User: The target is a DUF3598 domain-containing protein from Synechococcales, and the binder to improve is a nanobody.
Target sequence: MTQAFSASSVRADWSPSPEPKQWQQLRQSLLPGDSWRFVDATSTDQLEAGEYIRRPRTVGDSVELDAGLILKKADQPEWSVRVVPMRAVCPEDRLERKDANGGWTPYPGRAVTAVRVRWICSL
Starting nanobody: QVQLQESGGGLVQPGGSLRLSCAASGTTDIPIDMGWYRQAPGKERELVASIDFAGDTGYAESVEGRFTISRDNVKNTLYLQMNSLKPEDTAMYYCRDYDYESWGQGTQVTVSS

This is the structural model for those sequences.
């Protein structure tokens, strides 16, 4: 009773689904290091993508983290991997990316970005 | 490391349409997020539309319903379809690739009778 009650009443209510086995294998072979937490997977006619985060750390009103992205274009056999330092700006439900100068640049969101930021900020 | 080249701007009557393109070169990697910005004379550069690798979009309130952003991940090309253009849409339009923190040179859109 209490766990289901807590989960349903607190926030905009999105959390990641369990990591699919095929993505677990890709993460283990492709993303550097460990501690990656699955966020979502996307498959379209142009690409397949797996999204991960690691090492969320609260700094003031923000959560700093690494975003990991595993990508494959439909017309290519190779996977590509990117690791991007980011922060969730929790009062504003938005993301920022660390730029080459060590500062923070607003990161354009998707329709679901606010929901994901709230989840990140609840960790 | 990535070069962005905008095209498709021009002079158009109010109510007209234009389609902007942004070709990316210098890499075969899929850009994660891309966007269109614009800067009118005397104003700050503002986000117009954004799209991620999965095709999810966001729009500024002033253009929603009139502009459509899209991308072709095979060609690494970003598009902005602009319909029902108004004089206040007059601006230099810039393409941005957030993965490489790159901007294009811009393409001018002028909406004038």
């Amino acid at each position: 009773m209490t766990q289901a009650f807590s989960a349903s009443s607190v926030r905009a209510d999105w959390s990641p689904s369990p990591e699919p086995k095929q993505w677990q294998q890709l993460r283990q072979s492709l993303l550097p290091g460990d501690s990656w937490r699955f966020v979502d997977a996307t498959s379209t006619d142009q690409l397949e993508a797996g999204e991960y985060i690691r090492r969320p750390r609260t700094v003031g009103d923000s959560v700093e983290l690494d975003a990991g992205l595993i990508l494959k274009k439909a017309d290519q056999p190779e996977w590509s991997v990117r690791v991007v330092p980011m922060r969730a700006v929790c009062p504003e439900d938005r993301l920022e990316r660390k730029d080459a100068n060590g500062g923070w640049t607003p990161y354009p969101g998707r329709a679901v970005t606010a929901v994901r930021v709230r989840w990140i900020c609840s960790l | 490391q990535v070069q962005l080249q905008e095209s498709g701007g021009g002079l158009v009557q109010p109510g007209g349409s234009l389609r902007l393109s942004c070709a990316a070169s210098g890499t075969t990697d899929i850009p994660i997020d891309m966007g269109w910005y614009r800067q009118a004379p005397g104003k700050e550069r503002e986000l117009v539309a954004s799209i991620d690798f999965a095709g999810d979009t966001g729009y500024a309130e002033s253009v929603e319903g009139r502009f459509t952003i899209s991308r072709d991940n095979v060609k690494n090309t970003l598009y902005l379809q602009m319909n029902s253009l108004k004089p206040e849409d007059t601006a230099m339009y810039y393409c941005r690739d957030y993965d490489y923190e790159s901007w294009g040179q811009g393409t001018q859109v002028t909406v004038s009778s």
All structures and binding effects discussed here are computed by a model, not measured. Numbering each chain sequentially, what happens with D33I in CDR1 and F53A in CDR2?

Advisor: In the starting design, binder Asp33 hydrogen-bonds to the target's Tyr107, while binder Phe53 fills a greasy patch of Leu47, Ala49, Leu69 and Leu71, beside Glu51. The double mutant is predicted to bind about as well as the start, so neither substitution is carried forward. Ile33 now packs against Tyr107, Pro108 and Arg110, and Ala53 only grazes Leu47. Perhaps the new contacts of Ile33 offset what the small alanine gives up, but the pair can't be separated.

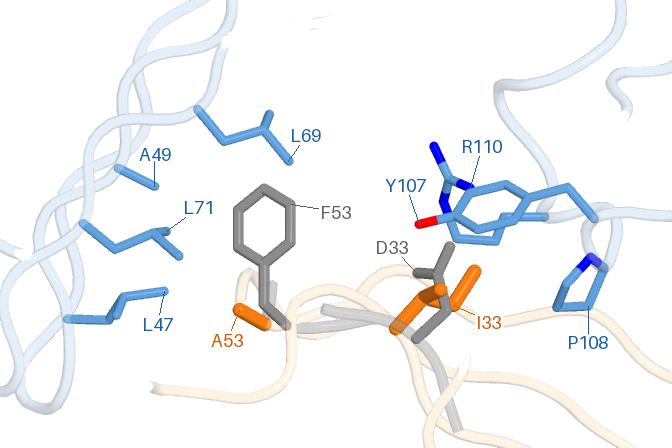
Close-up of D33I and F53A, with old side chains gray, new ones orange, and target residues including Leu47, Leu69, Tyr107 and Arg110 blue. The close-ups each come from a single predicted structure, whose polar contacts are dashed; the discussion ignores those that don't recur across predictions.

User: Take the start again. What about F53R with its CDR2 neighbor, A54F?

Advisor: Phe53 has the greasy contacts just described, and Ala54 rests on the target's Thr42. This mutant is expected to be a weaker binder, and the start remains the running best. The model doesn't settle on a placement for either new side chain, so there are no new contacts to read. One plausible reason is that a charged arginine is costly to bury among leucines, though A54F may contribute too.

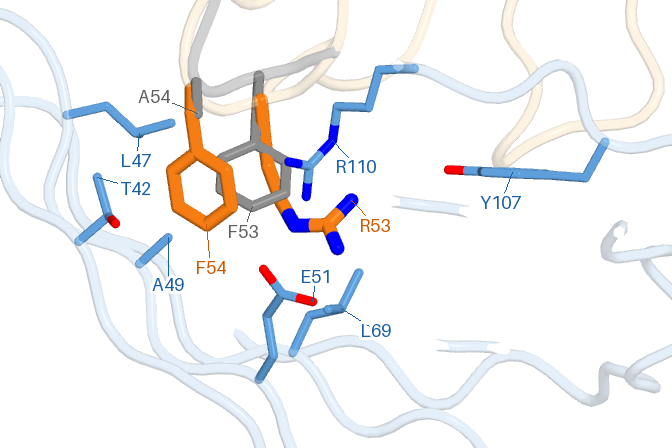
Close-up of F53R and A54F, with the target's Thr42, Leu47, Ala49, Glu51 and Leu69 among the residues drawn.

User: Next is G58D, late in CDR2, combined with D99E in CDR3.

Advisor: Gly58 has no lasting contact with the target. Asp99 forms salt bridges with two target arginines, Arg82 and Arg97. Together, the substitutions are predicted to stabilize the complex, and both carry forward in a new running best. Asp58 now packs against Gly109 and Arg110, while Glu99 keeps Arg82 but no longer pairs with Arg97. The added negative charge near Arg110 probably helps, though nothing here isolates it from D99E.

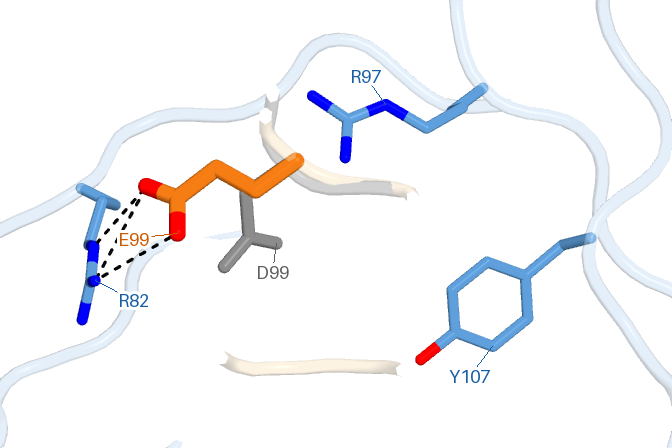
Close-up of D99E, with the target's Arg82, Arg97 and Tyr107.

User: On that background, consider four substitutions at once: I30P in CDR1, F53L and A54Y in CDR2, and E99Q in CDR3.

Advisor: Ile30 packs on the target's Lys73 and makes a backbone hydrogen bond to Arg82. Phe53 occupies its greasy patch, Ala54 sits on Thr42, and Glu99 is salt-bridged to Arg82. The quadruple mutant is computed to be unfavorable, and the running best stands. Its predicted interface is too uncertain to give replacement contacts. Glutamine has no charge to pair with Arg82, which may be part of the problem, but any of the four could be responsible.

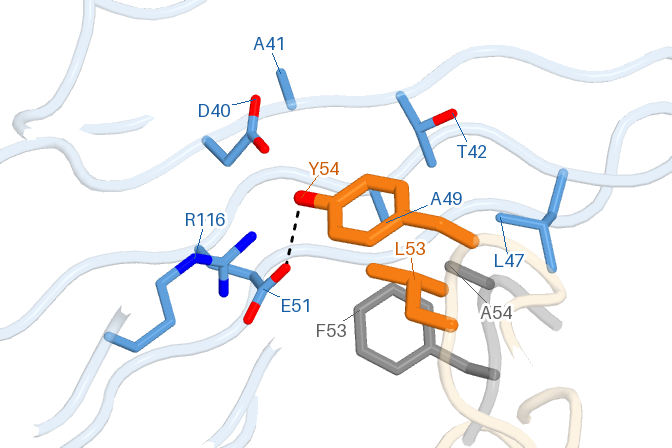
Close-up of F53L and A54Y, with the target's Thr42, Leu47, Ala49 and Glu51 among the residues drawn.

User: And I32E in CDR1, D56L in CDR2, plus Y98A and E99Q in CDR3?

Advisor: Ile32 packs on the target's Leu69 and Arg82, and Asp56 has only glancing contact with Arg110 and Val112. Tyr98 lies against Pro108 and makes a backbone hydrogen bond to Arg97; Glu99 again pairs with Arg82. This mutant is expected to be a far weaker binder and is dropped. None of the new side chains has a dependable modelled position. Losing the tyrosine's large ring is a likely contributor, but the four effects are tangled together.

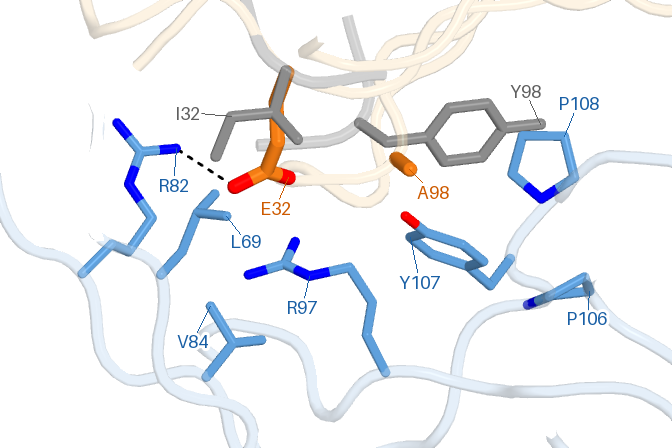
Close-up of Y98A and I32E, with the target's Leu69, Arg82, Arg97 and Pro108 among the residues drawn.

User: How does D52L in CDR2 fare alongside E101D in CDR3?

Advisor: Asp52 forms a salt bridge with the target's Arg110, whereas Glu101 just brushes the target's Asp99. The pair is predicted to destabilize the complex, leaving the running best unchanged. Where the new side chains sit can't be said with confidence. Leucine can't replace a charge pair with Arg110, which offers a simple explanation, with E101D as a possible accomplice.

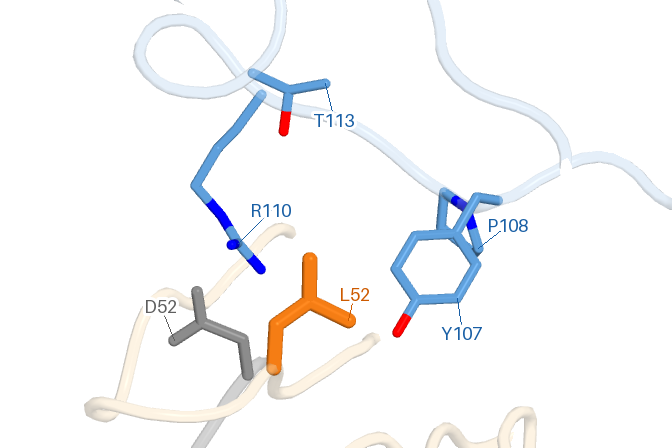
Close-up of D52L, with the target's Tyr107, Pro108, Arg110 and Thr113.

User: Now T57D in CDR2 with Y98V in CDR3.

Advisor: Thr57 makes slight contact with the target's Arg110 and Ala111. Tyr98 still has its packing on Pro108 and its backbone hydrogen bond to Arg97. Computed binding is much less favorable for this mutant, and it isn't kept. The model again gives no reliable view of the new contacts. Valine is smaller than tyrosine and has no aromatic ring, so lost packing may matter, but T57D came with it.

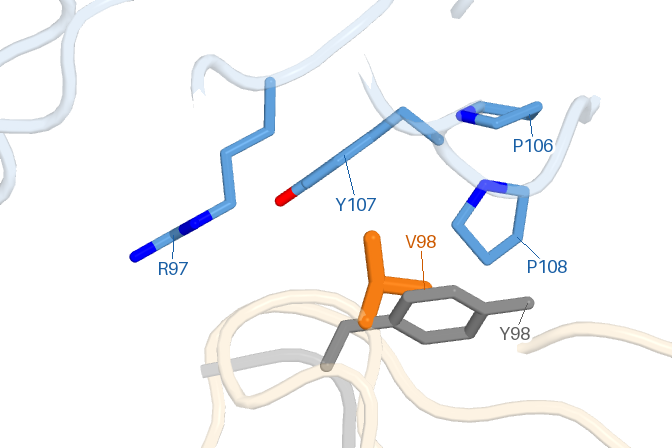
Close-up of Y98V, with the target's Arg97, Pro106, Tyr107 and Pro108.

User: What about two conservative swaps, I32L in CDR1 and F53Y in CDR2?

Advisor: Ile32 touches the target's Leu69 and Arg82; Phe53 packs on Leu47, Ala49, Glu51 and Leu71. The mutant is expected to be a weaker binder, so the running best holds. Leu32 keeps Arg82 but loses Leu69. Tyr53 retains its packing, adds Leu69 and hydrogen-bonds to Glu51. Elsewhere, Asp29 and Ile30 gain contacts with Arg82 and Leu47, while Tyr98 loses its backbone bond to Arg97. These contacts don't clearly explain the decline; burying a polar hydroxyl in a greasy patch may carry a cost.

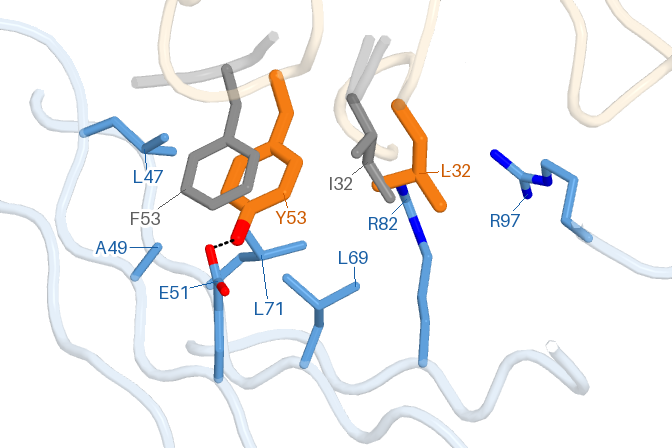
Close-up of F53Y and I32L, with the target's Leu47, Glu51, Leu69 and Arg82 among the residues drawn.

User: Staying in CDR2, what do S50D and D56H do?

Advisor: Ser50 lightly touches the target's Pro108, Gly109 and Arg110, and Asp56 grazes Arg110 and Val112. This mutant is predicted to be a stronger binder and becomes the running best, with both substitutions retained. Asp50 packs on Pro108 and forms a salt bridge with Arg110, while His56 settles against Val112. The new charge pair with Arg110 is a reasonable explanation, though the histidine may share in the gain.

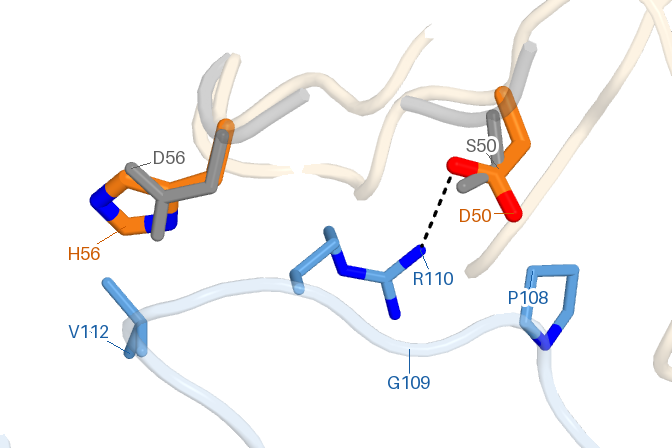
Close-up of S50D and D56H, with the target's Pro108, Gly109, Arg110 and Val112.

User: From there, try I32L in CDR1 with D50S, H56G and T57A in CDR2.

Advisor: Ile32 packs on the target's Leu69 and Arg82, Asp50 pairs with Arg110, His56 covers Val112, and Thr57 skims Arg110. The combination is computed to be unfavorable, and none of it is adopted. Leu32 keeps both contacts. Ser50 hydrogen-bonds to the backbone of Gly109, Gly56 merely grazes Arg110, and Ala57 has no stable contact. Asp52 does pick up a salt bridge with Arg110, and binder Asn73 and Asn76 rearrange their contacts with Gln46 and Lys73. Losing the negative charge of Asp50 may still hurt, but the substitutions aren't separated.

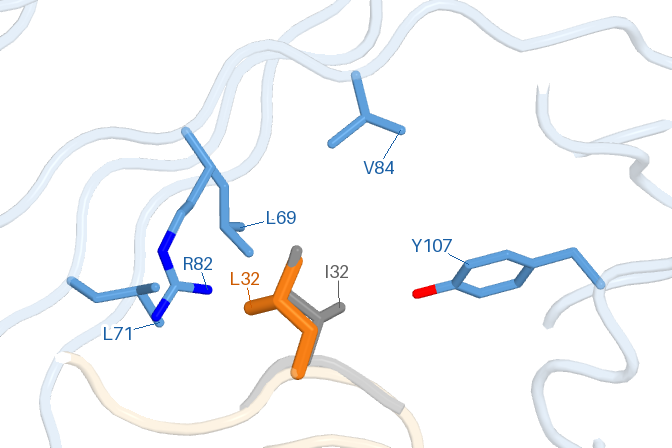
Close-up of I32L, with the target's Leu69, Leu71, Arg82, Val84 and Tyr107.

User: Then I30V and I32D in CDR1, with A54L and T57A in CDR2?

Advisor: Ile30 packs on the target's Leu47 and Lys73 and has a backbone hydrogen bond to Arg82. Ile32 covers Leu69 and Arg82, and Ala54 and Thr57 lightly touch Thr42 and Arg110. Taken together, the four are predicted to stabilize the complex, and all are carried into a new running best. Val30 keeps the backbone bond while packing on Ser80 and Arg82. Asp32 gives up Leu69 but forms salt bridges with Arg82 and Arg97. Leu54 packs more firmly on Thr42, Ala57 only brushes Gly109, and neighboring Pro31 gains contacts with Leu47, Lys73 and Arg82. Phe53 loses Ala49. The added charge pairs may help, but credit belongs to the group.

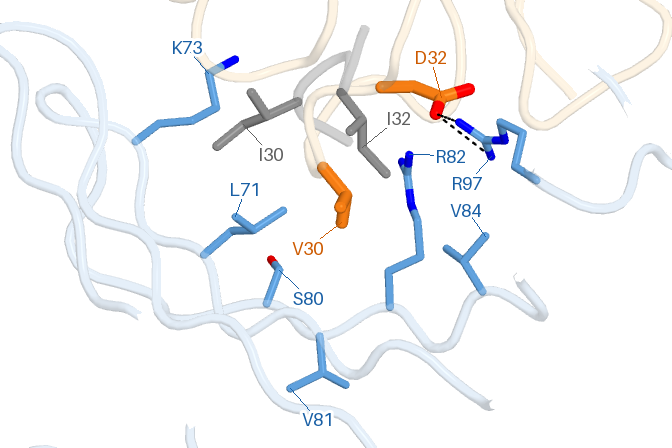
Close-up of I30V and I32D, with the target's Lys73, Ser80, Arg82 and Arg97 among the residues drawn.

User: Now D32I, which restores the original residue, together with M34L, also in CDR1.

Advisor: Asp32 holds salt bridges with the target's Arg82 and Arg97, while Met34 has no steady target contact. This mutant is expected to be a stronger binder; both substitutions enter the running best. Ile32 packs on Leu69, Arg82 and Tyr107. Asp29 takes up a salt bridge with Arg82, Thr28 gains a backbone hydrogen bond to Lys73, and Val30 shifts from Ser80 and Arg82 onto Leu71, keeping its backbone bond to Arg82. Pro31 loses Leu47. Ile32 may gain from its greasy contacts while Asp29 supplies charge. Leu34 still doesn't touch the target, so any effect of its own would be indirect.

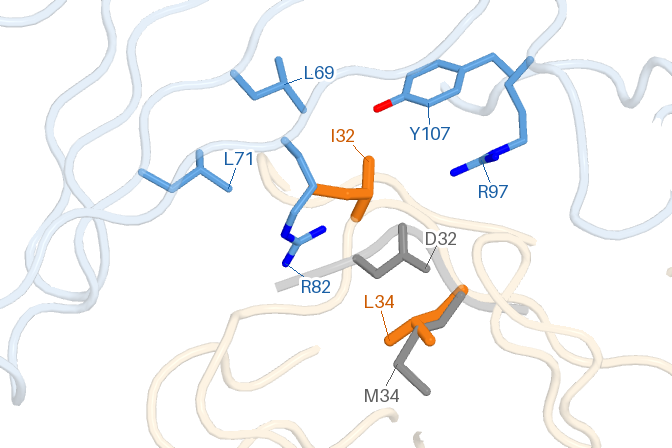
Close-up of D32I and M34L, with the target's Leu69, Arg82, Arg97 and Tyr107 among the residues drawn.

User: What follows from D29L and V30Y in CDR1?

Advisor: Asp29 is salt-bridged to the target's Arg82; Val30 packs on Leu71 and Lys73, with its backbone bonded to Arg82. The pair is predicted to destabilize the complex severely, and the running best stays put. Leu29 only skims Lys73, Gln76 and Ser80. Tyr30 reaches Leu71, Ser80 and Arg82 but loses the backbone bond. Pro31 gains Leu47 and Lys73, yet Thr28 loses its bond to Lys73, and Ile32 leaves Leu69 and Arg82. The missing charge at position 29 is a likely factor, with the bulkier Tyr30 possibly adding to the disruption.

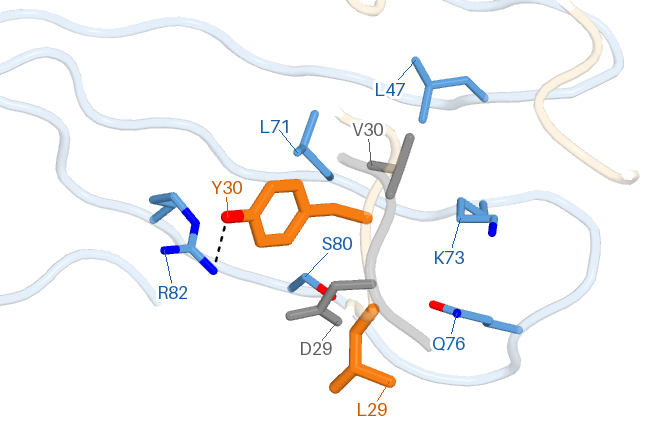
Close-up of V30Y and D29L, with the target's Leu71, Lys73, Ser80 and Arg82 among the residues drawn.

User: And I32W in CDR1 with E99D in CDR3?

Advisor: Ile32 packs on the target's Leu69, Arg82 and Tyr107, and Glu99 pairs with Arg82. This mutant is expected to be a far weaker binder and is set aside. Trp32 touches Leu69 and Val84 but leaves Arg82 and Tyr107. Asp99 bridges both Arg82 and Arg97, and Asp33 and Asp50 each pair with Arg110. Against that, Thr28 loses its bond to Lys73, and Asp58 its bond to the backbone of Gly109. Asp52 trades Tyr107 for Arg110. Extra charge pairs plainly don't rescue the prediction; tryptophan may simply be too large here.

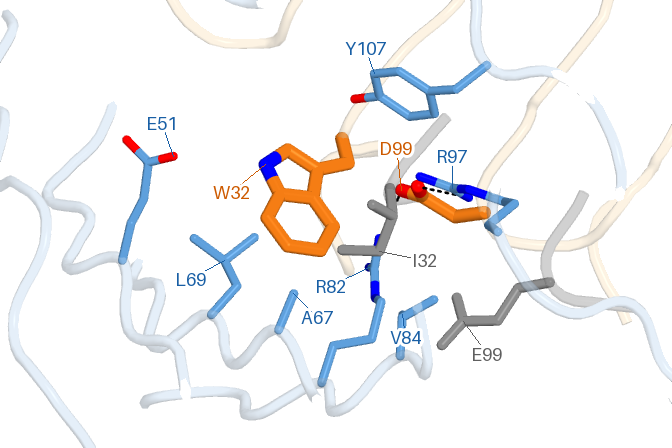
Close-up of I32W and E99D, with the target's Leu69, Arg82, Val84 and Arg97 among the residues drawn.

User: Back in CDR2, how about F53M and H56F?

Advisor: Phe53 packs on the target's Leu47, Ala49, Glu51, Leu69 and Leu71, and His56 on Val112. Computed binding is far less favorable, so the running best survives. The whole binder is modelled in a different pose: Met53 touches Glu51, Leu69 and Arg110, with a backbone hydrogen bond to Tyr107, while Phe56 packs on Arg82 and Val84. Without the aromatic ring at position 53, the original fit may be harder to hold, but H56F could equally drive the shift.

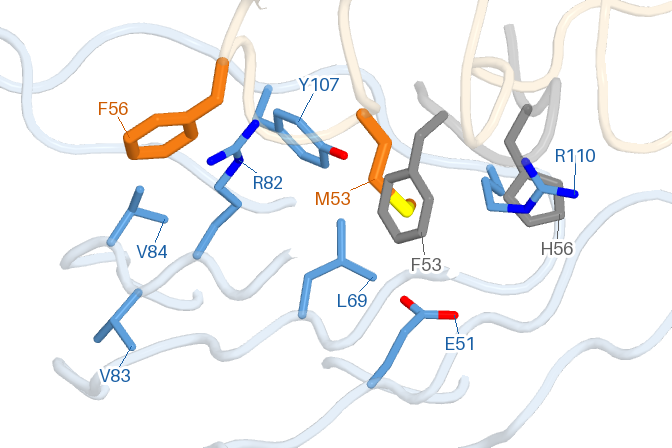
Close-up of F53M and H56F, with the target's Glu51, Leu69, Arg82, Val84 and Arg110 among the residues drawn.

User: Consider F53Y again, this time with E99R in CDR3.

Advisor: Phe53 has the same five contacts, and Glu99 its salt bridge with the target's Arg82. The mutant is predicted to be a far weaker binder and isn't carried forward. Tyr53 hydrogen-bonds to Glu51 but packs only on Leu69, and Arg99 finds no steady partner. Contacts from Thr28 to Lys73, Asp33 to Pro108 and His56 to Val112 also vanish. Arginine at position 99 would face repulsion from target arginines, a likely reason for at least part of the loss.

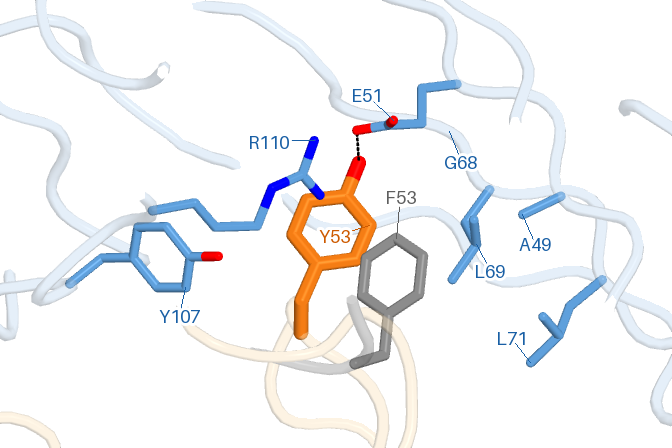
Close-up of F53Y, with the target's Ala49, Glu51, Leu69 and Leu71 among the residues drawn.

User: Which design ends up best overall?

Advisor: It is the mutant that introduced D32I and M34L. Relative to the start, it carries I30V, M34L, S50D, A54L, D56H, T57A, G58D and D99E, and it is expected to be a far stronger binder.
Final design: QVQLQESGGGLVQPGGSLRLSCAASGTTDVPIDLGWYRQAPGKERELVADIDFLGHADYAESVEGRFTISRDNVKNTLYLQMNSLKPEDTAMYYCRDYEYESWGQGTQVTVSS

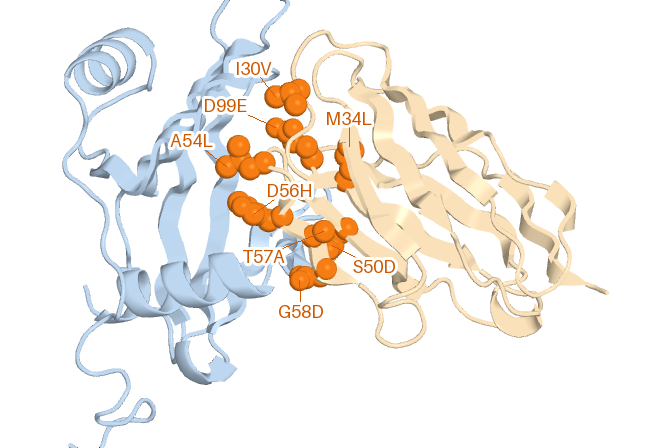
The whole final complex, with the target pale blue, the binder pale orange, and the side chains that differ from the start shown as orange spheres.

User: So what does this target want from a binder?

Advisor: The predictions favor a greasy anchor ringed by negative charge. At position 53, phenylalanine suits the patch around the target's Leu47, Leu69 and Leu71. Arginine, leucine, methionine and tyrosine all appear in weaker mutants; alanine roughly breaks even, but only alongside D33I. At position 32, isoleucine looks safest: leucine, glutamate and tryptophan occur only in weaker mutants, though aspartate was tolerated within one improved group.

Around the target's arginines, acids are favored. Keep an acid at position 99 facing Arg82, avoiding glutamine and especially arginine; glutamate is in the best design, but its edge over aspartate isn't isolated. Asp29 also serves Arg82, while aspartates at 50, 52 and 58 suit the region around Pro108, Gly109 and Arg110.

Keep Tyr98, since both smaller replacements accompany large predicted losses. Valine at 30, leucine at 54 and histidine at 56 belong to the best design, while proline or tyrosine at 30, an aromatic at 54, and glycine or phenylalanine at 56 appear in weaker ones. Most of these substitutions were made together, so their separate effects remain uncertain.